# Fitting a nanobody to the pocket of a bacterial cupin

This site on a bacterial cupin poses a mixed chemical problem. Histidines and other polar groups share a pocket with aromatic side chains, while the rim carries both charges, so a binder must cover greasy surface without stranding polar groups. Structures and outcomes here are all computed predictions, with no laboratory measurement behind them.

Target: MGDPIRTVLAHAPELMVVRFTFAADDRGALHSHPHVQSTYVSSGRYRFTVDGREFEVGPGDAFVIPSGAVHGCICLEAGELIDSFTPRRDDFL

Starting nanobody: QVQLVESGGGMVQPGGSLRLSCAASGFTFSDYDMSWVRRAPGKGPEWVSYIDAGTGRTIYADSVKGRFTISRDNAKNTLYLQMNSLKPEDTALYYCARGDGPGEYGREYWGQGTQVTVSS

Modelled complex:
């Protein structure tokens, strides 16, 4: 079980768009950051935890993770997420 | 070299208490967010609690809120979970989990787990 593949698709100081490619059973550890994050599910199925609430998402679903919210996920079926961050995640460059 | 060793599990009656410990080594403990995760018989992993490395902010799953308390002692490289008012539903193998650094969707590192059994 390894990290999802991260690909920066576009960025400017105010906004970054990133593709994450998951295999089944890949997990995103719980963590937080000051960036507001949106997640759009391009493919696959995932269970997300955001501030202690769990929910499942599939292709076409989208949600927003507010600044500072603790979040993580598990990939249930392999696929890709398209995440946006504002401001830009400088740590990804 | 990352090592996480859980202890403190055991058998206890409903309403009882246990304190779990997790000894960490092979990394700078104070730099990492930490979590407790549990796996009940026949079920997938369930996040239980989380503590932030920087701020010390804690959050809990709704099922344990008010009963469990996560804490850490950075000087001893140890994570704790105080479990009070235990219920049969809390029976599970409890794992100490190290969060990833500043990335996104980073790897979790788990210990071997310590068994908690709550039965009358």
């Amino acid at each position: 079980m390894g990290d999802p593949i991260r690909t920066v698709l576009a960025h400017a100081p105010e906004l970054m768009v990133v593709r994450f490619t998951f295999a089944a059973d890949d997990r995103g550890a719980l963590h937080s950051h000051p960036h507001v994050q949106s997640t759009y599910v391009s493919s696959g199925r995932y269970r997300f935890t955001v501030d202690g609430r769990e929910f499942e998402v599939g292709p076409g679903d989208a949600f927003v993770i507010p600044s500072g919210a603790v979040h993580g996920c598990i990939c249930l079926e392999a696929g890709e997420l398209i995440d946006s961050f504002t401001p830009r995640r400088d740590d990804f460059l | 070299q990352v090592q996480l060793v859980e202890s403190g599990g055991g058998m206890v009656q409903p309403g009882g208490s246990l304190r779990l410990s997790c000894a960490a080594s092979g990394f700078t403990f104070s730099d990492y967010d930490m979590s407790w995760v549990r796996r009940a018989p026949g079920k997938g992993p369930e996040w239980v609690s989380y503590i932030d490395a920087g701020t010390g902010r804690t959050i809990y799953a709704d099922s344990v809120k008010g009963r469990f308390t996560i804490s850490r002692d950075n000087a001893k490289n140890t994570l704790y979970l105080q479990m009070n008012s235990l219920k049969p539903e809390d029976t599970a193998l409890y794992y100490c989990a190290r969060g990833d650094g500043p990335g996104e969707y980073g790897r979790e590192y788990w210990g071997q787990g310590t068994q908690v059994t709550v039965s009358s």

Numbering runs sequentially along each chain, without an antibody scheme. Every edit is made on the binder, starting from the best design so far, called the incumbent.

## 1. E104D + Y105G

Both positions lie in CDR3. Binder E104 hydrogen-bonds to target H31, H33, Q37 and H71 and forms a salt bridge with R89. Binder Y105 nestles among target F20, F22, F48 and their neighbours, hydrogen-bonding to Q37 and D83.

The pair pushes predicted binding sharply downward, and no reliable pose emerges. Shortening the acid and deleting the ring probably leaves the pocket underfilled.

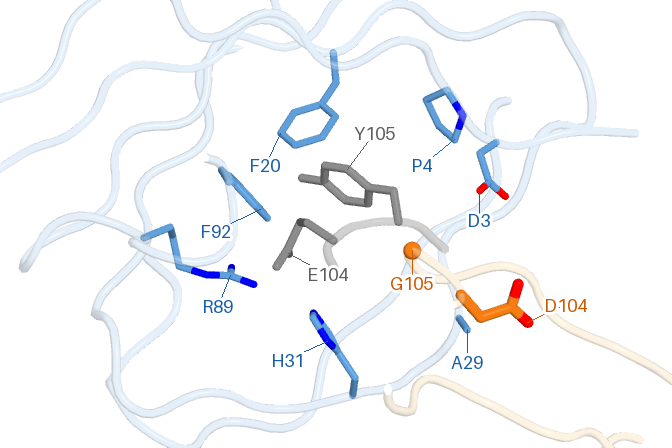
E104D + Y105G laid onto the incumbent's pose, with old side chains gray, new ones orange and target residues, including F20, H31 and R89, blue. The close-ups each come from a single predicted structure, whose polar contacts are dashed; the description keeps to bonds found in a majority of the models.

## 2. Y105G

This edit alone removes the ring lying against target F20, F22 and F48. The change greatly decreases predicted affinity and leaves the binder's placement uncertain. Tyrosine likely suits the pocket by combining a broad nonpolar face with a hydroxyl for target D83, and glycine offers neither.

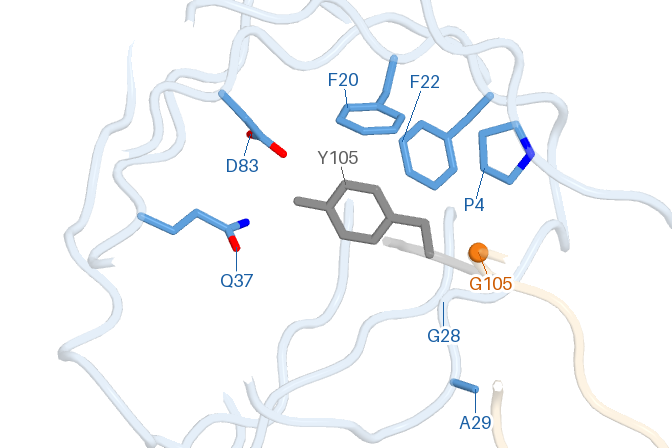
Y105G laid onto the incumbent's pose, with target F20, F22, Q37 and D83.

## 3. T28P + R107S

Binder T28, in CDR1, has no consistent target contact, while the backbone of R107, in CDR3, hydrogen-bonds to target D3.

In this variant, modelled recognition of the target is poorer, with no dependable pose. Losing a positive charge near target D3 may matter, but the proline could also disturb CDR1.

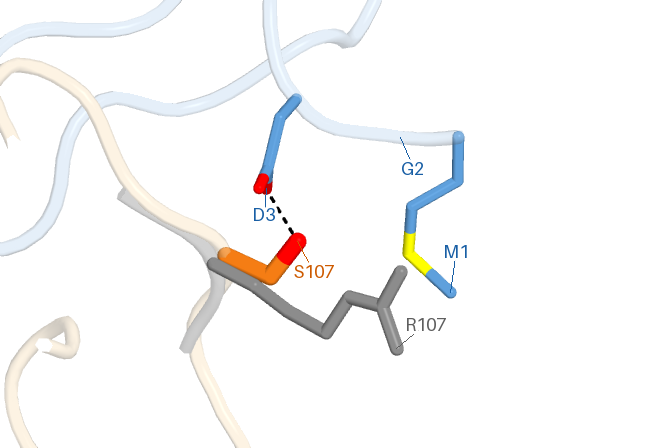
R107S beside target M1, G2 and D3.

## 4. G99M + G103I

In CDR3, G99 grazes target A29, and the G103 backbone hydrogen-bonds to target H31 and R89.

The predicted effect on binding is negative, and the complex is too uncertain to read. Either bulky replacement might crowd the interface or reshape the loop.

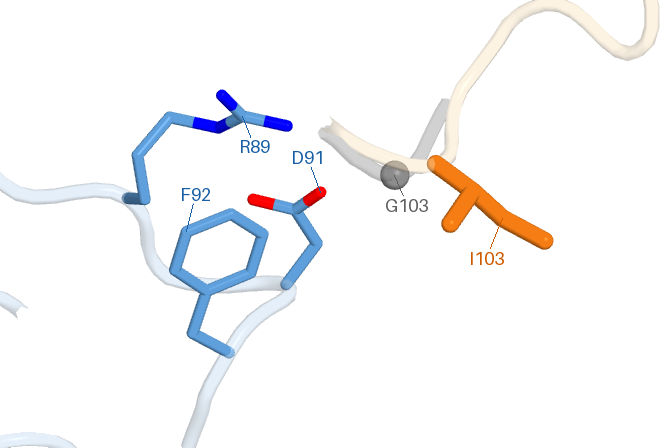
G103I with target R89, D91 and F92.

## 5. E104V

Valine replaces the glutamate that reaches the target's histidines and R89. With E104V, the binder is expected to bind far less tightly, and it finds no convincing pose. A short, nonpolar branch presumably cannot satisfy the polar groups that the carboxylate serves.

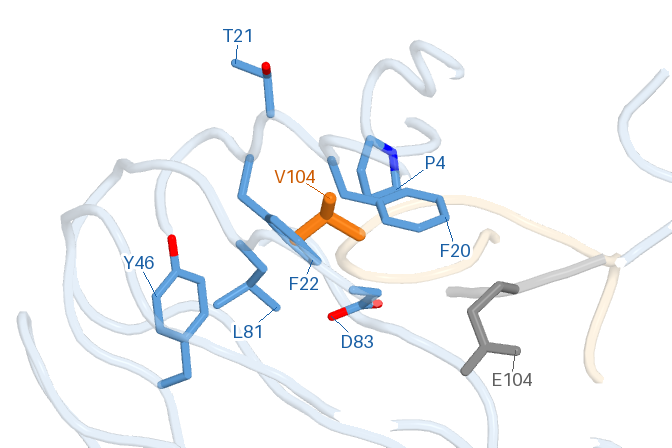
E104V laid onto the incumbent's pose, with target F20, F22, L81 and D83.

## 6. E104Y + Y105G

These edits move the tyrosine one place earlier, replacing the acid bonded to target H31 and H33 and vacating the position against F22 and F48.

Predicted affinity is greatly reduced, and no trustworthy pose remains. A neighbouring ring apparently cannot stand in for the original glutamate and tyrosine.

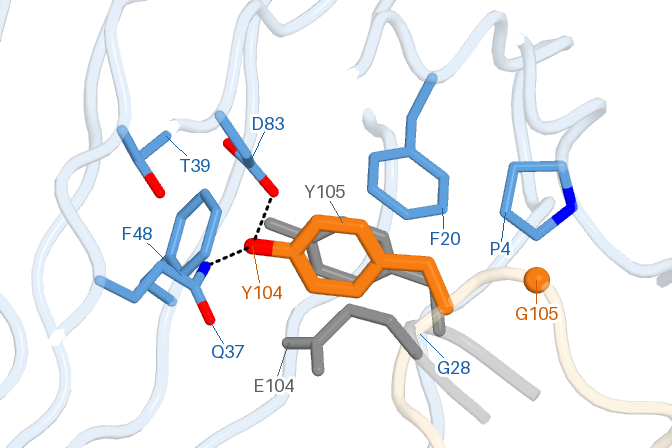
E104Y + Y105G with target F20, Q37, F48 and D83.

## 7. P102R + E104D

The backbone of binder P102, in CDR3, hydrogen-bonds to target R89, which also pairs with binder E104.

Basically, these edits move predicted binding nowhere, so the starting design remains the incumbent. Binder R102 makes no lasting contact, but D104 forms a salt bridge with target R6 and a backbone hydrogen bond to H31. Binder Y105 trades target P4 and L81 for H31, H71 and G72. This rearrangement may compensate for the shorter acid.

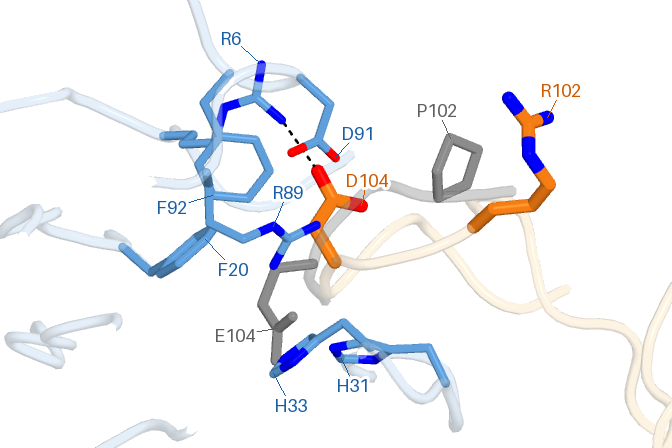
P102R + E104D with target R6, F20, H31 and R89.

## 8. G99L

Leucine replaces the CDR3 glycine that only brushes target A29. The change increases predicted affinity, and this design becomes the incumbent.

Binder L99 rests against target A29 and L30, and binder R107 gains a salt bridge to target D3, although hydrogen bonds from binder G103 to target R89 and binder Y105 to target Q37 disappear. Added nonpolar packing is the likely benefit. Since this position can take bulk, design 4 may have suffered from methionine's shape or from G103I.

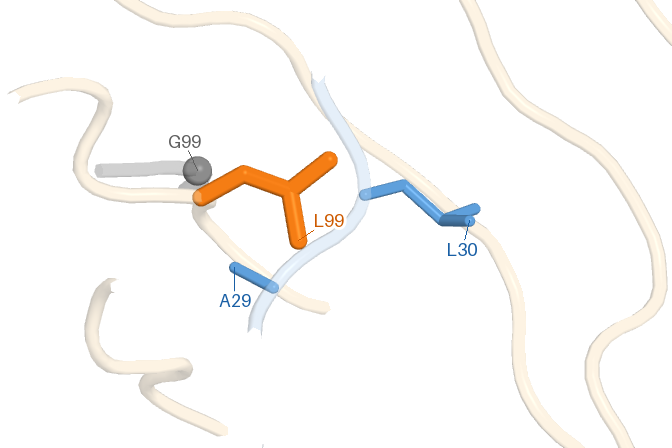
G99L beside target A29 and L30.

## 9. Y105H + G106P

Binder Y105 fills the aromatic pocket and bonds to target D83, while its neighbour G106 shares a backbone hydrogen bond with target A29.

Computed recognition is much poorer in this variant, with no settled pose. Histidine is smaller and more polar than tyrosine, and proline stiffens the backbone and lacks an amide hydrogen, so either could be responsible.

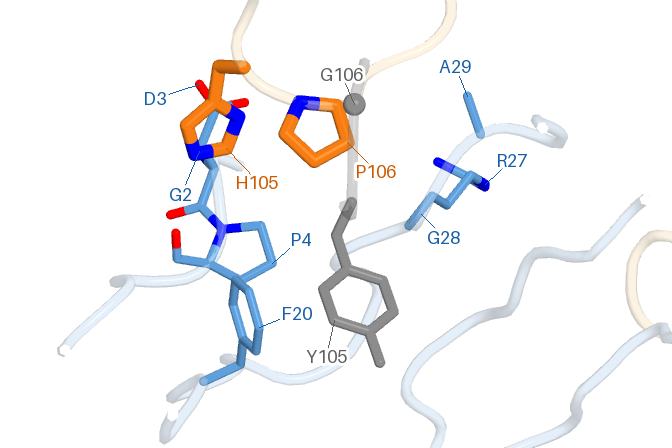
Y105H + G106P laid onto the incumbent's pose, with target P4, F20, G28 and A29.

## 10. E104D + R107S

Binder E104 engages the target's histidines and R89, and binder R107 now pairs with target D3.

The effect on predicted binding is strongly negative, leaving no reliable contacts to inspect. Because design 7 tolerates aspartate, the explanation may be the lost arginine, or that the shorter acid works only in some loop contexts.

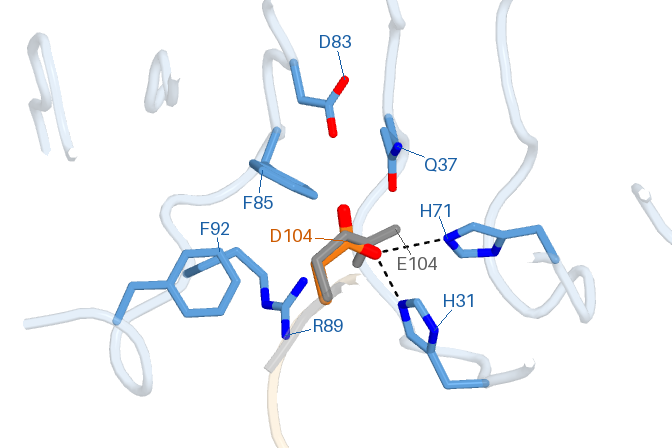
E104D with target H31, Q37, H71 and R89.

## 11. D33N + G103D

Binder D33, in CDR1, has no stable target contact, and G103 only skims target R6, H31, R89 and F92.

With both edits, the binder is expected to bind more tightly, and they join G99L in the incumbent. Binder D103 forms a salt bridge with target R6, and R57 in CDR2 gains one with target D51. The new charge pairs plausibly explain the gain, though N33, still without a steady contact, could help indirectly.

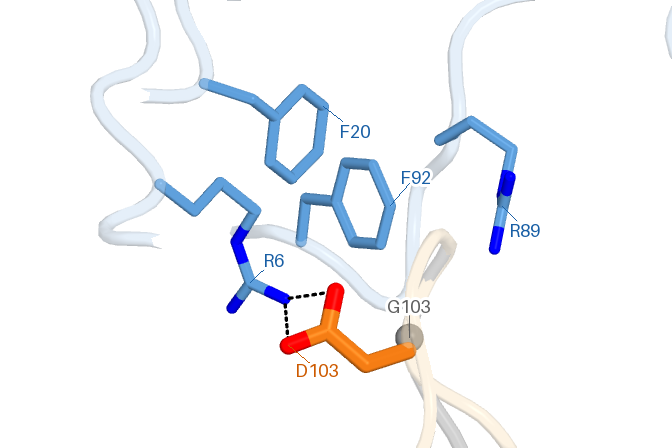
G103D with target R6, F20, R89 and F92.

## 12. R107S + E108D

These CDR3 residues both hold salt bridges, R107 with target D3 and E108 with target R27. Modelled affinity after the edits is much reduced.

Binder S107 still hydrogen-bonds to target D3, and D108 keeps the bridge to target R27. Binder L99 loses target A29, while framework P45 picks up target I74. A hydrogen bond may be a poor substitute for the charge pair, or the shorter acid may tug the loop out of place.

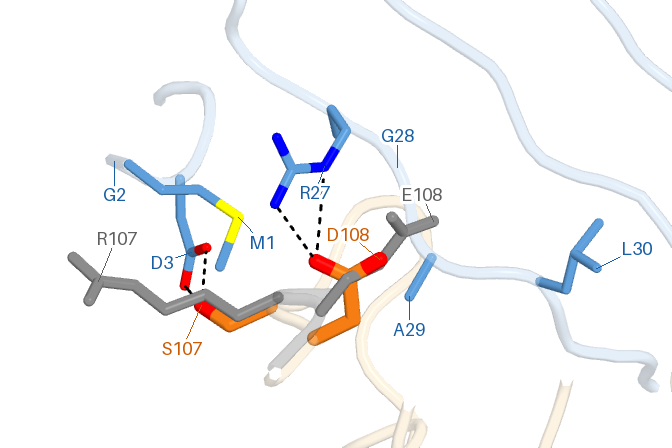
R107S + E108D with target D3, R27 and A29.

## 13. D103G + R107S

Binder D103 pairs with target R6, and binder R107 with target D3. Replacing both drives predicted binding steeply downward.

Both salt bridges vanish and the pose shifts. Binder L99 leaves target A29, binder E104 loses its packing against target F20, and framework E46 approaches the like-charged target E54. The bridges may together keep CDR3 seated.

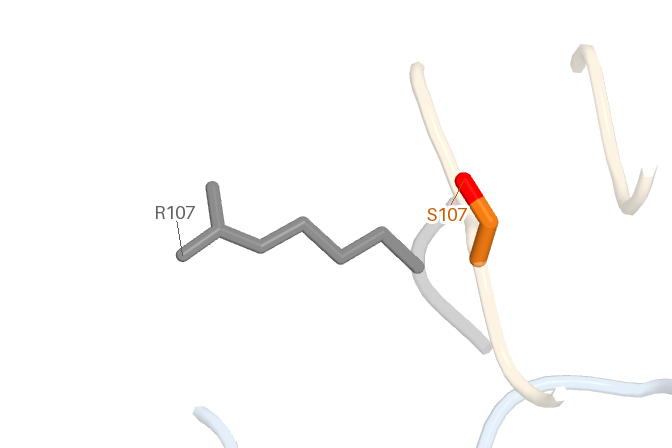
R107S, with the old binder laid onto the new pose and no target residue near enough to draw.

## 14. D100E + Y105I

In CDR3, D100 lightly touches target A29, while Y105 occupies the aromatic pocket. The combined change greatly decreases computed affinity and yields no credible pose.

Isoleucine is hydrophobic but has neither a flat ring nor a hydroxyl, which suggests that greasiness alone is insufficient. D100E may also contribute.

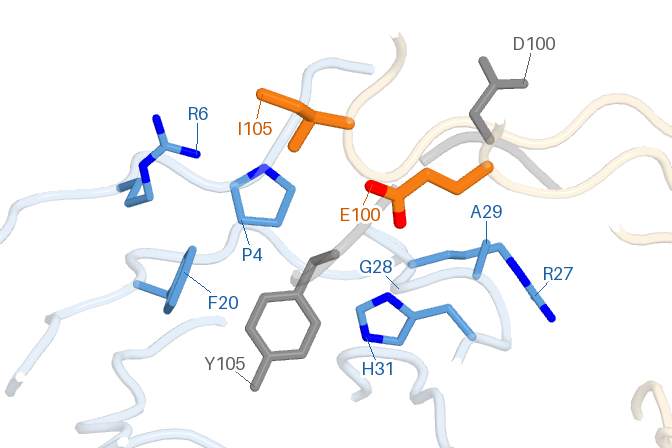
D100E + Y105I laid onto the incumbent's pose, with target P4, F20, A29 and H31.

## 15. D103Y + E104T

These edits replace adjacent acids, one paired with target R6 and the other with the target's histidines and R89.

Predicted recognition is far poorer, and the pose is unresolved. Neither replacement carries a charge, and threonine is probably too short to reproduce glutamate's hydrogen bonds.

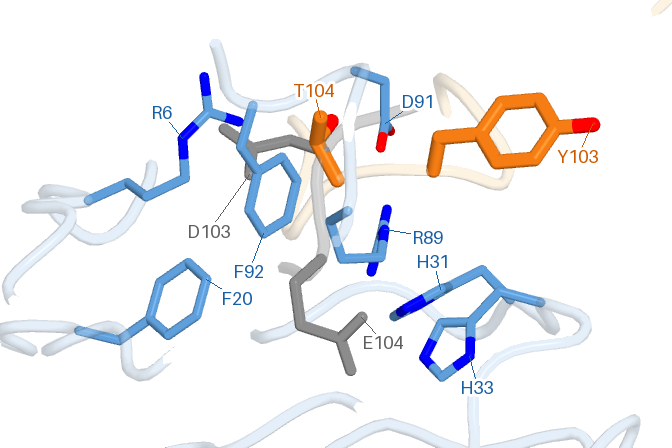
D103Y + E104T with target R6, H31, H33 and R89.

## 16. G101S + P102D

In CDR3, G101 has no regular target contact, and P102 bonds through its backbone to target R89.

The predicted effect on binding is positive, and both edits enter the incumbent. Binder S101 merely brushes target H31 and D102 has no steady partner, so the contacts do not explain the gain.

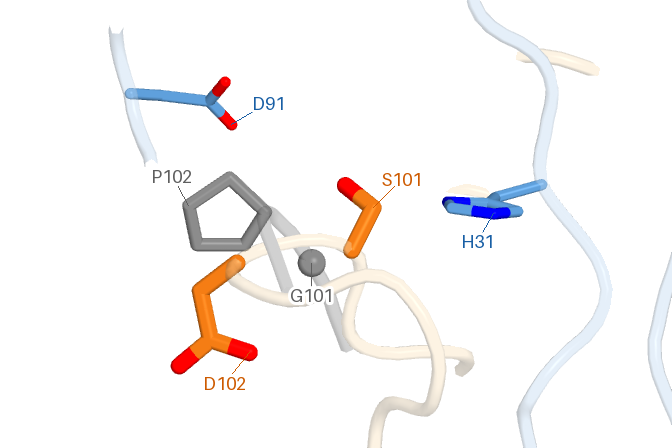
G101S + P102D with target H31 and D91.

## 17. Y50L

Binder Y50, in CDR2, lies across target L30, H31 and V70. With leucine there, the binder is expected to bind much less tightly.

Binder L50 retains only target L30. The broad ring probably spans a patch that leucine cannot cover.

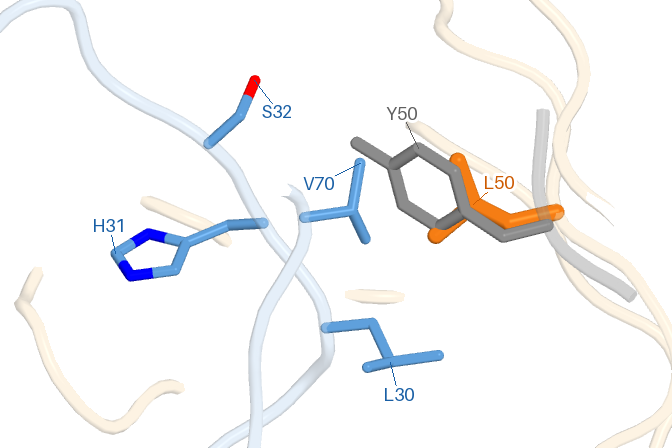
Y50L with target L30, H31, S32 and V70.

## 18. L99V + E104D

Both edits shorten side chains: L99 covers target A29 and L30, and E104 bonds to target H31, H33, Q37 and H71.

Predicted affinity is greatly reduced, and the incumbent stands. Binder V99 scarcely reaches either partner. Binder D104 keeps target H31, H33 and R89 but misses Q37 and H71. Lost reach at either position, or both, is the likely cause.

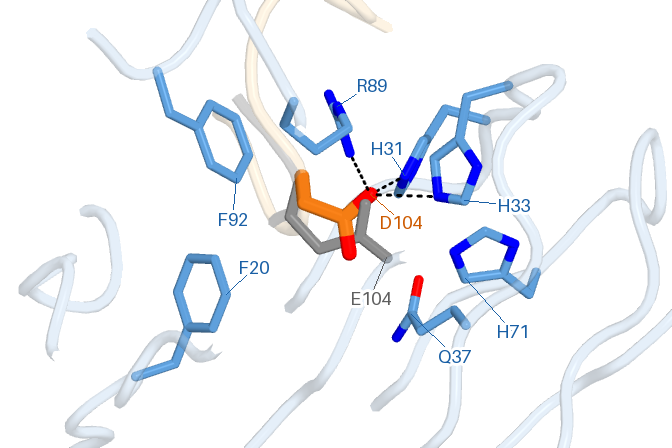
E104D with target H31, H33, Q37, H71 and R89.

## What this target wants from a binder

The best design carries D33N + G99L + G101S + P102D + G103D and is predicted to bind far better than the start, with a confidently modelled interface.

Final sequence: QVQLVESGGGMVQPGGSLRLSCAASGFTFSDYNMSWVRRAPGKGPEWVSYIDAGTGRTIYADSVKGRFTISRDNAKNTLYLQMNSLKPEDTALYYCARLDSDDEYGREYWGQGTQVTVSS

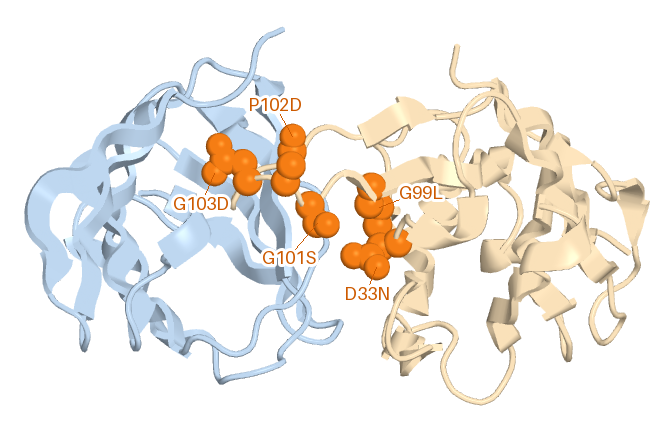
The final complex, with the target pale blue, the binder pale orange and side chains that differ from the start as orange spheres.

The predictions favor a CDR3 that places glutamate at 104 among the target's histidines and R89, and tyrosine at 105 in the aromatic pocket near target D83. Outside the pocket, they favor leucine at binder 99 against target A29 and L30, and tyrosine at binder 50 across target L30, H31 and V70. Binder W47, R57, I59 and W110 add contacts but are untested.

At the rim, the favored pattern is complementary charge: binder D103 with target R6, binder R107 with target D3, and binder E108 with target R27. That evidence comes from paired edits, as does the case for keeping binder N33, S101, D102 and G106.

The predictions argue against removing the acid at binder 104 or either tyrosine, and against R107S, which appears only in designs that lose ground. Even shortening a side chain carries risk: E104D holds level only alongside P102R, where it finds a different partner on the target.